# Mutating an antibody against ribosomal protein eS24

The surface this antibody Fv covers on eS24, a small ribosomal subunit protein from TACK group archaea, is mostly β-strand, with helical residues alongside. It mixes hydrophobic side chains with many charged ones.

Target sequence: MNILSMEKRENKLLNRVEVIARVGFPGGTPKRAEIREEISKRLGKPVDLVFIRKIITEYGKREALVTATVYNRKEDALKFEPAHIIKRNEKGKEESK

Starting design: VH: EVQLVESGGGLVQPGGSLRLSCAASGFDSYFYLFSWVRQAPGKGLEWVASILTFDGGKDYADSVKGRFTISADTSKNTAYLQMNSLRAEDTAVYYCARDNVVFDLNMLWGQGTLVTVSS VL: DIQMTQSPSSLSASVGDRVTITCRASQDAGDDYAWYQQKPGKAPKLLIYSEGGLKSGVPSRFSGSGSGTDFTLTISSLQPEDFATYYCQQELFIIWTFGQGTKVEIK

In silico complex, binder last:
Amino acid sequence: MNILSMEKRENKLLNRVEVIARVGFPGGTPKRAEIREEISKRLGKPVDLVFIRKIITEYGKREALVTATVYNRKEDALKFEPAHIIKRNEKGKEESK
Amino acid sequence: EVQLVESGGGLVQPGGSLRLSCAASGFDSYFYLFSWVRQAPGKGLEWVASILTFDGGKDYADSVKGRFTISADTSKNTAYLQMNSLRAEDTAVYYCARDNVVFDLNMLWGQGTLVTVSS
Amino acid sequence: DIQMTQSPSSLSASVGDRVTITCRASQDAGDDYAWYQQKPGKAPKLLIYSEGGLKSGVPSRFSGSGSGTDFTLTISSLQPEDFATYYCQQELFIIWTFGQGTKVEIK
């Protein structure tokens, strides 16, 4: 899969980077964990600091819109990231999703 | 809860044009999806068009494709719907909705603006 | 395209009744569905999103369930203020599809 475009915005109040990206894939929709790893690689951040928020496929284009939050420090992620998002990203890791 | 304000509705003859505006109060730097949804008198909700402020990605309902154009001005936190070649069946209340696509669903709706297409 | 079929188109019920409204999508587009309430002359109001999440300020008597192509909205104990029309909605990327609506009348 490829990141086709990416925009980043710093949120200084929450000490995080907010990411929206368009990704392309040759086969079926990628798993959350695969997208998380690709964003981690692209931004040069540990995967533990990357939290996928939404994965929305674009009808008929083999593309998806992905939104994510990226922290510099784990304690900020634990403080500001919603618990259900943390679980969703851990659950995908555990289930190899 | 902050609401959106639609404007630009009115009475127009078939074949005419109108431009709707949807303004959000306040400034922010988030990414949004703006959507137009219409409701004809006594009928249900019908999606019309959406635009993603991230990259200008947009799409339209088949019933309006080629006649309507959605656009956004992020510096004014405003979306627009240019409606051309209007038909009687376009008569509806037009609602604007805005979703913050980075966070879990955070939807705002305006109160609607009436468009009447009649001879 | 996804088509949404909502059932019933209308119903009458008494205060305190349990009411269930169903919605069927023509294809599975994931868990991105929502339920809206609309009262005459007002904009739609979001009640339920995603995996049955309640919008802040929505009474707990409202609940959503379902997966794949079948979704339900349940009102556990109907109140007089619940007289409204209810719409299901599914989102596929930036395309929205609504059900045709269910009018709920209080006896």
């Amino acid at each position: 899969m490829n990141i086709l475009s990416m925009e980043k915005r710093e949120n200084k109040l929450l000490n995080r980077v907010e990411v929206i990206a368009r990704v392309g894939f040759p086969g079926g929709t990628p798993k959350r964990a695969e997208i998380r790893e690709e964003i981690s690689k692209r931004l040069g951040k540990p995967v533990d600091l990357v939290f996928i928020r939404k994965i929305i496929t674009e009808y008929g284009k083999r593309e998806a819109l992905v939104t994510a939050t990226v922290y510099n420090r784990k304690e900020d992620a634990l403080k500001f990231e919603p618990a259900h998002i943390i679980k969703r990203n851990e659950k995908g890791k555990e289930e190899s999703k | 809860e902050v609401q959106l304000v639609e404007s630009g509705g009115g009475l127009v003859q078939p074949g005419g044009s109108l431009r709707l505006s949807c303004a959000a109060s306040g400034f922010d730097s988030y990414f949004y999806l703006f959507s137009w949804v219409r409701q004809a008198p006594g009928k249900g909700l019908e999606w019309v068009a959406s635009i993603l402020t991230f990259d200008g990605g947009k799409d339209y309902a088949d019933s309006v494709k080629g006649r309507f154009t959605i656009s956004a001005d992020t510096s004014k936190n405003t979306a627009y719907l240019q409606m051309n070649s209007l038909r009687a069946e376009d008569t509806a209340v037009y609602y604007c909705a805005r979703d913050n696509v980075v966070f879990d669903l955070n939807m705002l709706w305006g109160q609607g603006t009436l468009v009447t297409v009649s001879s | 395209d996804i088509q949404m079929t909502q059932s019933p188109s209308s119903l009458s019920a008494s205060v305190g009744d349990r009411v269930t409204i169903t919605c069927r999508a023509s294809q599975d587009a994931g868990d991105d569905y929502a339920w809206y309430q609309q009262k005459p002359g007002k904009a739609p109001k979001l009640l339920i999103y995603s995996e049955g999440g309640l919008k802040s300020g929505v009474p707990s008597r409202f609940s959503g369930s379902g997966s794949g192509t079948d979704f339900t909205l349940t009102i556990s104990s109907l109140q007089p203020e619940d007289f409204a029309t209810y719409y299901c909605q599914q989102e596929l990327f930036i395309i929205w599809t609504f059900g045709q609506g269910t009018k709920v009348e209080i006896k």

Nothing here is measured in a lab: the structures are predicted, and each effect is judged from the modelled interface. Binder residues carry H: or L: for the heavy or light chain, and unprefixed residues belong to the target. Numbering runs sequentially along each chain. Each step mutates the parent sequence, meaning the best design so far.

## Step 1: H:F31W, H:V101L, L:G53V

With three side chains enlarged, the design is predicted to bind far better and becomes the parent sequence. In CDR-H1, H:Trp31 keeps phenylalanine's packing against Glu7, Arg9 and Ile20, extends to Lys8, Glu18 and Val19, and hydrogen-bonds to Glu7. H:Leu101 in CDR-H3 retains a backbone hydrogen bond to Thr67, while L:Val53 in CDR-L2 newly reaches His84. Broader packing probably helps, though no single mutation can take the credit.

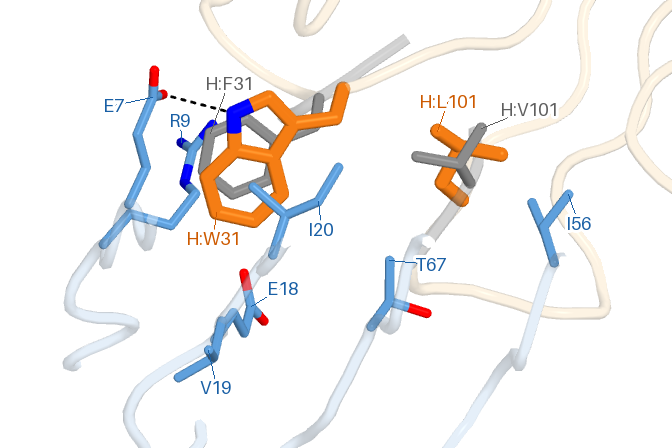
H:F31W and H:V101L near Glu7, Ile20 and Thr67, with old side chains gray, new ones orange and target residues blue. Here and below, any dashes link polar atoms that lie close in one sampled model; only those that persist from model to model count as bonds in the text.

## Step 2: H:L52I, H:F54I, L:S50N

Two isoleucines in CDR-H2 and an asparagine in CDR-L2 come out far behind in the prediction. H:Ile52 still rests against Leu65, but H:Ile54 loses the contact that the larger ring made there. L:Asn50 gives up serine's hydrogen bond to Arg88, and CDR-H1 loses hydrogen bonds to Glu7 and Glu18.

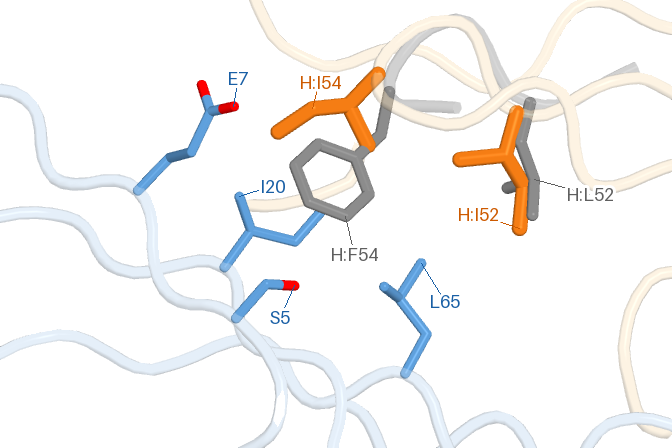
H:F54I and H:L52I beside Glu7, Ile20 and Leu65.

## Step 3: H:F54L, H:D104R, L:S50L

With two leucines and an arginine, the design is predicted to bind far worse. It cannot be placed reliably, so its contacts are unknown. The mutations remove an aromatic ring and replace side chains that hydrogen-bonded to His84 and Arg88, any of which could matter.

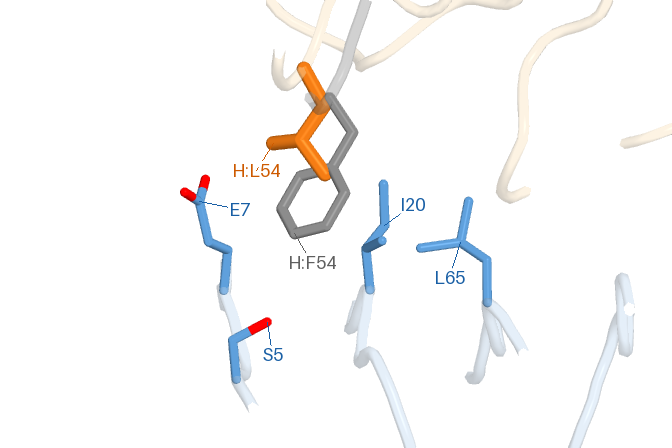
H:F54L with Glu7, Ile20 and Leu65.

## Step 4: H:D55Y, H:N100Q, H:L101F

These bulkier heavy-chain residues come out far behind in the prediction. H:Tyr55 trades a salt bridge to Arg22 for a hydrogen bond and packing, H:Gln100 loses a faint contact with Lys54, and H:Phe101 lies against Lys54, Ile56, Leu65 and Thr67. CDR-H1 loses hydrogen bonds to Arg9 and Glu18, suggesting that the added bulk disturbs the fit.

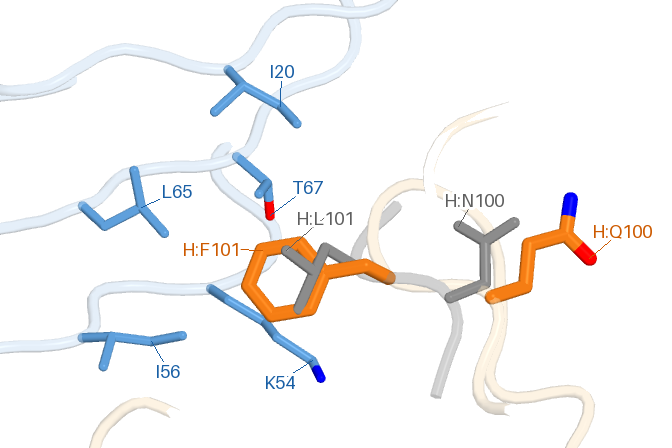
H:L101F and H:N100Q near Lys54, Ile56 and Thr67.

## Step 5: H:F54H, H:L101Y

Introducing two polar rings gives a design predicted to bind far worse. H:His54 stays against Ile20 and Leu65 but loses Glu7, and its polarity may suit that patch poorly. H:Tyr101 touches Ile56 and keeps the Thr67 bond. Elsewhere, new contacts form while hydrogen bonds to Glu18 and His84 disappear.

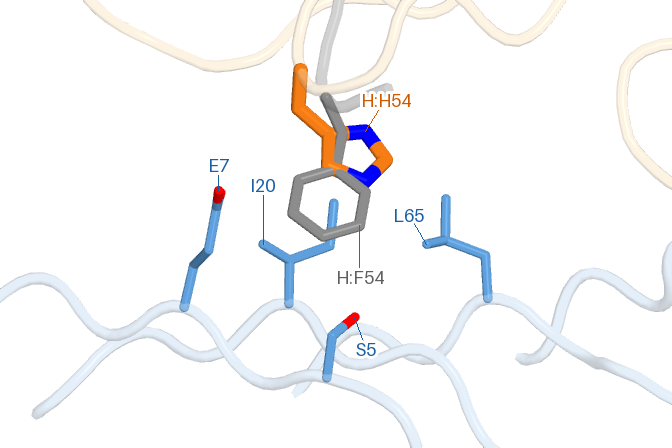
H:F54H beside Glu7, Ile20 and Leu65.

## Step 6: H:S29W, H:D99W

Tryptophans in CDR-H1 and CDR-H3 come out behind in the prediction. H:Trp29 keeps a backbone hydrogen bond to Arg9 but loses the one from serine's side chain. H:Trp99 leans against Lys54 where aspartate formed a salt bridge. Bulk seems a poor exchange for this pair of polar contacts.

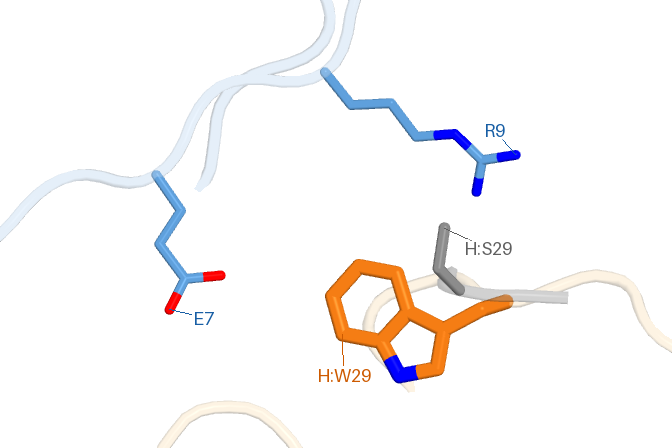
H:S29W next to Glu7 and Arg9.

## Step 7: H:W31R, L:S50Q

The arginine and glutamine variant is predicted to bind far worse. No dependable binding geometry emerges to explain why. Losing tryptophan's broad contact with the strands is one plausible cause, and losing serine's hydrogen bond to Arg88 is another.

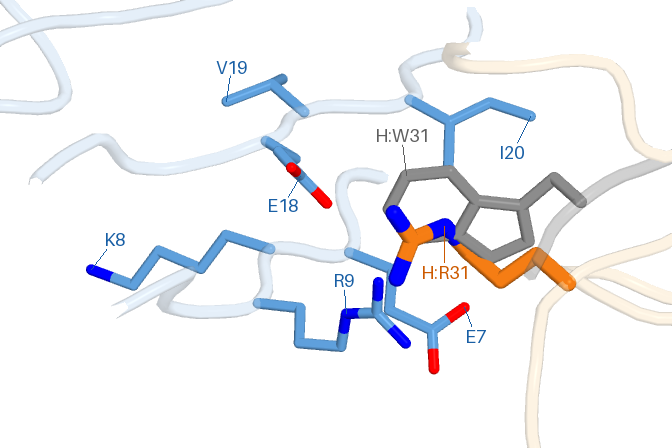
H:W31R with Glu7, Arg9, Glu18 and Ile20.

## Step 8: H:V102I, L:F93S

Isoleucine in CDR-H3 and serine in CDR-L3 come out ahead in the prediction, and both are carried forward. Like valine, H:Ile102 sits against Glu18 and Thr67 with a backbone hydrogen bond to Arg53. L:Ser93 exchanges packing against Thr57 and Glu58 for a hydrogen bond to the Thr57 backbone, which may favor a small polar partner.

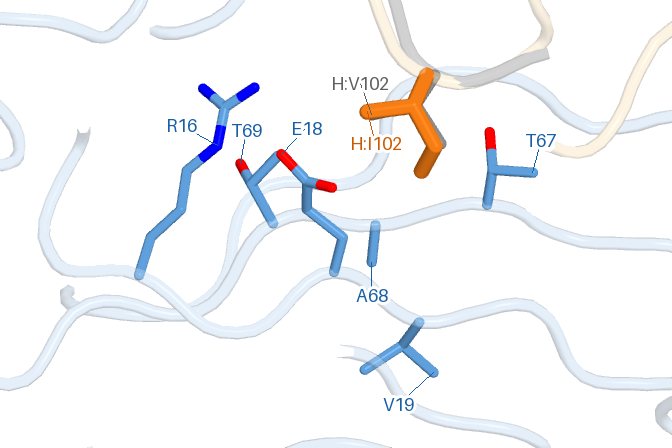
H:V102I near Arg16, Glu18 and Thr67.

## Step 9: H:Y30G, L:E91D, L:L92H

With a glycine in CDR-H1 and two CDR-L3 mutations, the design is predicted to bind better and becomes the parent sequence. H:Gly30 surrenders tyrosine's hydrogen bonds to Arg9, Asn11 and Glu18, and L:Asp91, like its predecessor, makes no lasting contact.

Where leucine had no stable partner, L:His92 packs against Thr57 and pairs with it backbone to backbone. L:Ile94 also bonds to that backbone as L:Ser93 loses its bond, and L:Asp31 gains a salt bridge to Arg88. These light-chain gains plausibly outweigh the losses.

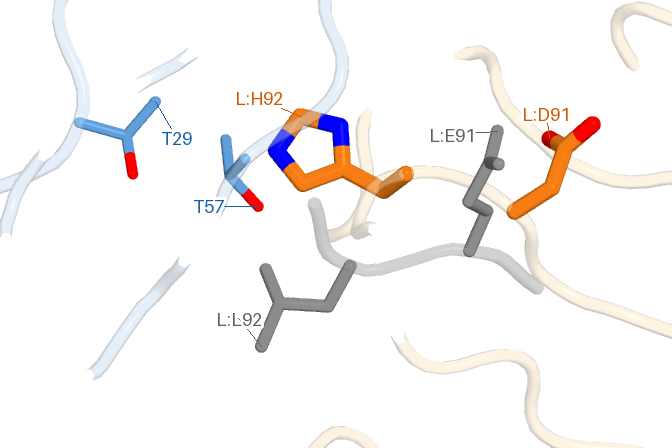
L:L92H and L:E91D with Thr29 and Thr57, the old binder overlaid on the new pose.

## Step 10: H:G57D, H:D104L, L:I94F

This combination is predicted to bind worse. In CDR-H2, H:Asp57 gains a salt bridge to Arg22 but sits near the like-charged Glu58. H:Leu104 swaps the His84 hydrogen bond for packing against Arg53 and Lys54. L:Phe94 reaches Ile56 and Leu65 but loses its backbone pairing with Thr57.

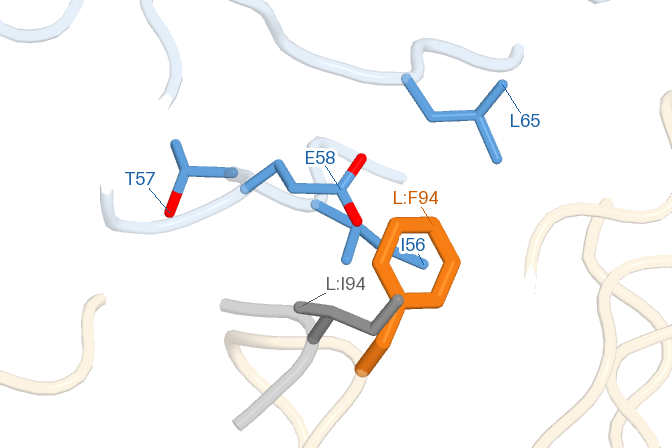
L:I94F beside Ile56, Thr57, Glu58 and Leu65.

## Step 11: L:D31E, L:E51A

These light-chain mutations come out about level in the prediction and are not kept. In CDR-L1, the longer L:Glu31 preserves the Arg88 salt bridge and adds one to Lys91, with no evident net benefit. L:Ala51 replaces a glutamate that had no persistent contact.

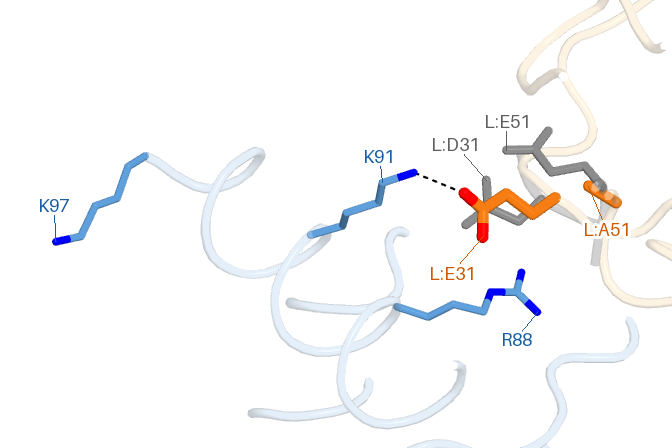
L:D31E and L:E51A with Arg88 and Lys91.

## Step 12: H:N100D, L:D31E

This pair is predicted to bind about as well as the parent sequence, which stays. H:Asp100 only grazes Lys54, as asparagine did, and L:Glu31 still pairs with Arg88. Either acid appears to serve there.

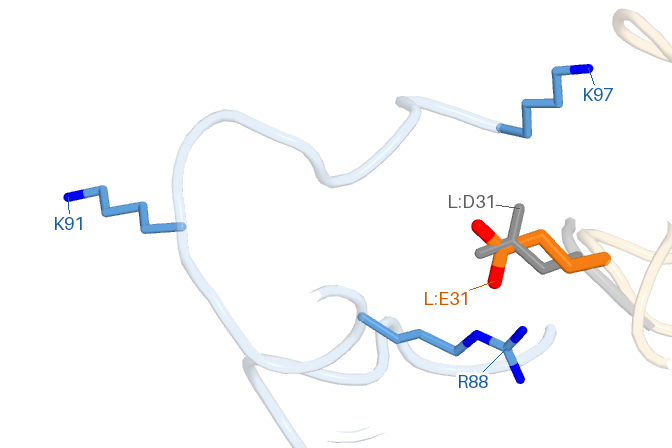
L:D31E near Arg88 and Lys91.

## Step 13: H:G57D, H:D99L

Adding one aspartate and removing another leaves the prediction about even, so neither mutation is kept. H:Asp57 bridges to Arg22 and Lys61, though still close to Glu58. H:Leu99 loses the Lys54 salt bridge, but L:Asp32 picks one up, perhaps compensating.

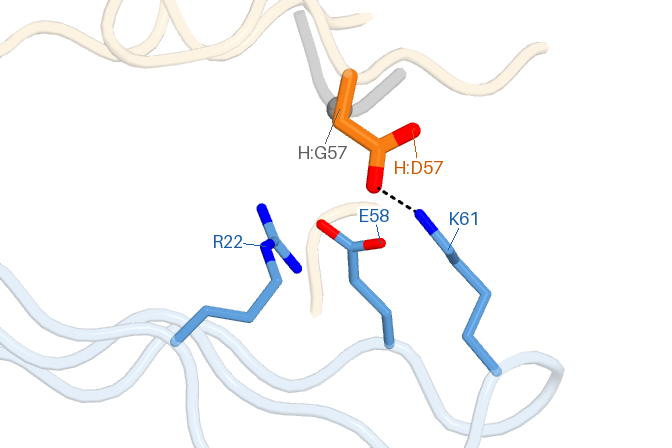
H:G57D among Arg22, Glu58 and Lys61.

## Step 14: H:G57D, L:D31E, L:I94F

Together, these three come out behind in the prediction. H:Asp57 again meets both Arg22 and Glu58, while L:Glu31 pairs with Lys91 instead of Arg88, which also loses L:Asp32. L:Phe94 once more trades Thr57 pairing for hydrophobic packing. A looser light-chain hold may explain the result.

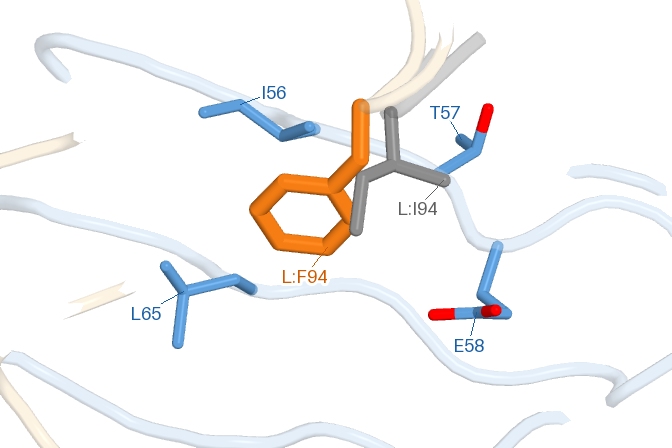
L:I94F near Ile56, Thr57 and Leu65.

## Step 15: H:L52V, H:K58T, L:I94F

With two CDR-H2 side chains shortened alongside the phenylalanine, the design is predicted to bind worse. H:Val52 still touches Leu65, H:Thr58 remains marginal, and L:Phe94 keeps the Thr57 pairing this time. These contacts do not explain the drop, although elsewhere L:Asp31 loses its Arg88 bridge and H:Asp59 approaches Glu58.

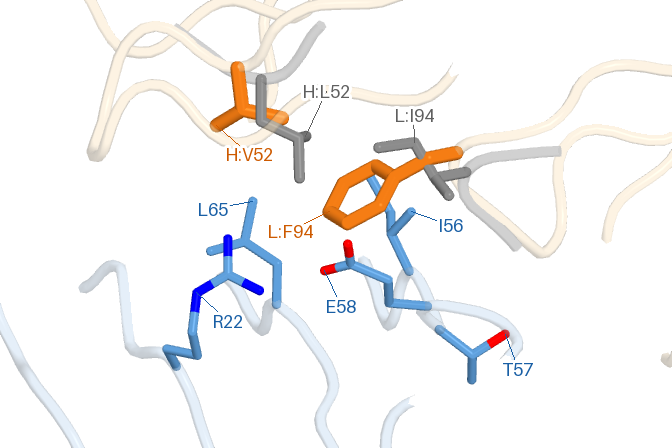
L:I94F and H:L52V with Thr57, Glu58 and Leu65.

## Step 16: H:L52V, H:D104L, L:I94F

This hydrophobic trio comes out behind in the prediction. H:Val52 holds its Leu65 contact, while H:Leu104 and L:Phe94 gain packing but lose hydrogen bonds to His84 and Thr57. Every variant carrying L:I94F falls behind, making it a suspect, but it is never tested alone.

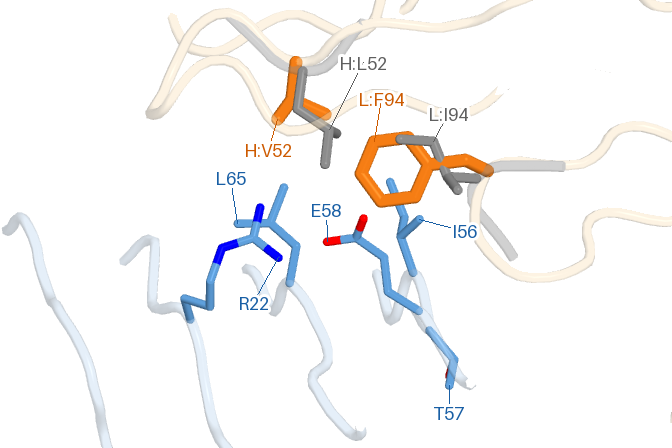
L:I94F and H:L52V beside Ile56, Glu58 and Leu65.

## What eS24 wants from a binder

The best design in the predictions comes from step 9 and is expected to bind far better than the start. It carries H:Y30G, H:F31W, H:V101L, H:V102I, L:G53V, L:E91D, L:L92H and L:F93S.

Final design: VH: EVQLVESGGGLVQPGGSLRLSCAASGFDSGWYLFSWVRQAPGKGLEWVASILTFDGGKDYADSVKGRFTISADTSKNTAYLQMNSLRAEDTAVYYCARDNLIFDLNMLWGQGTLVTVSS VL: DIQMTQSPSSLSASVGDRVTITCRASQDAGDDYAWYQQKPGKAPKLLIYSEGVLKSGVPSRFSGSGSGTDFTLTISSLQPEDFATYYCQQDHSIIWTFGQGTKVEIK

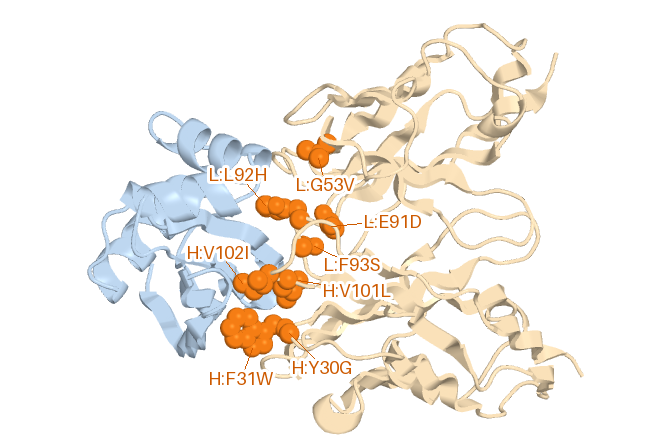
The final complex, with the target pale blue, the binder pale orange and mutated side chains as orange spheres.

Because the mutations come in groups, preferences at single positions are inferences. On the strands, the predictions favor aromatic H:Trp31 and H:Phe54 around Ile20, with aliphatic H:Leu52, H:Leu101 and H:Ile102 against Leu65, Ile56 and Thr67. They also favor backbone hydrogen bonds: from CDR-H3 to Arg53 and Thr67, and from L:His92 and L:Ile94 to Thr57, with a small L:Ser93 between them.

The target's basic residues are met by acids: H:Asp55 for Arg22, L:Asp31 and L:Asp32 for Arg88, and the seemingly replaceable H:Asp99 for Lys54. His84 takes a hydrogen bond from H:Asp104 and packing from L:Val53.

The predictions disfavor combinations that replace H:Trp31, H:Phe54, H:Asp104 or L:Ser50, or that put aromatic rings in place of H:Leu101 or L:Ile94, even when those rings add packing.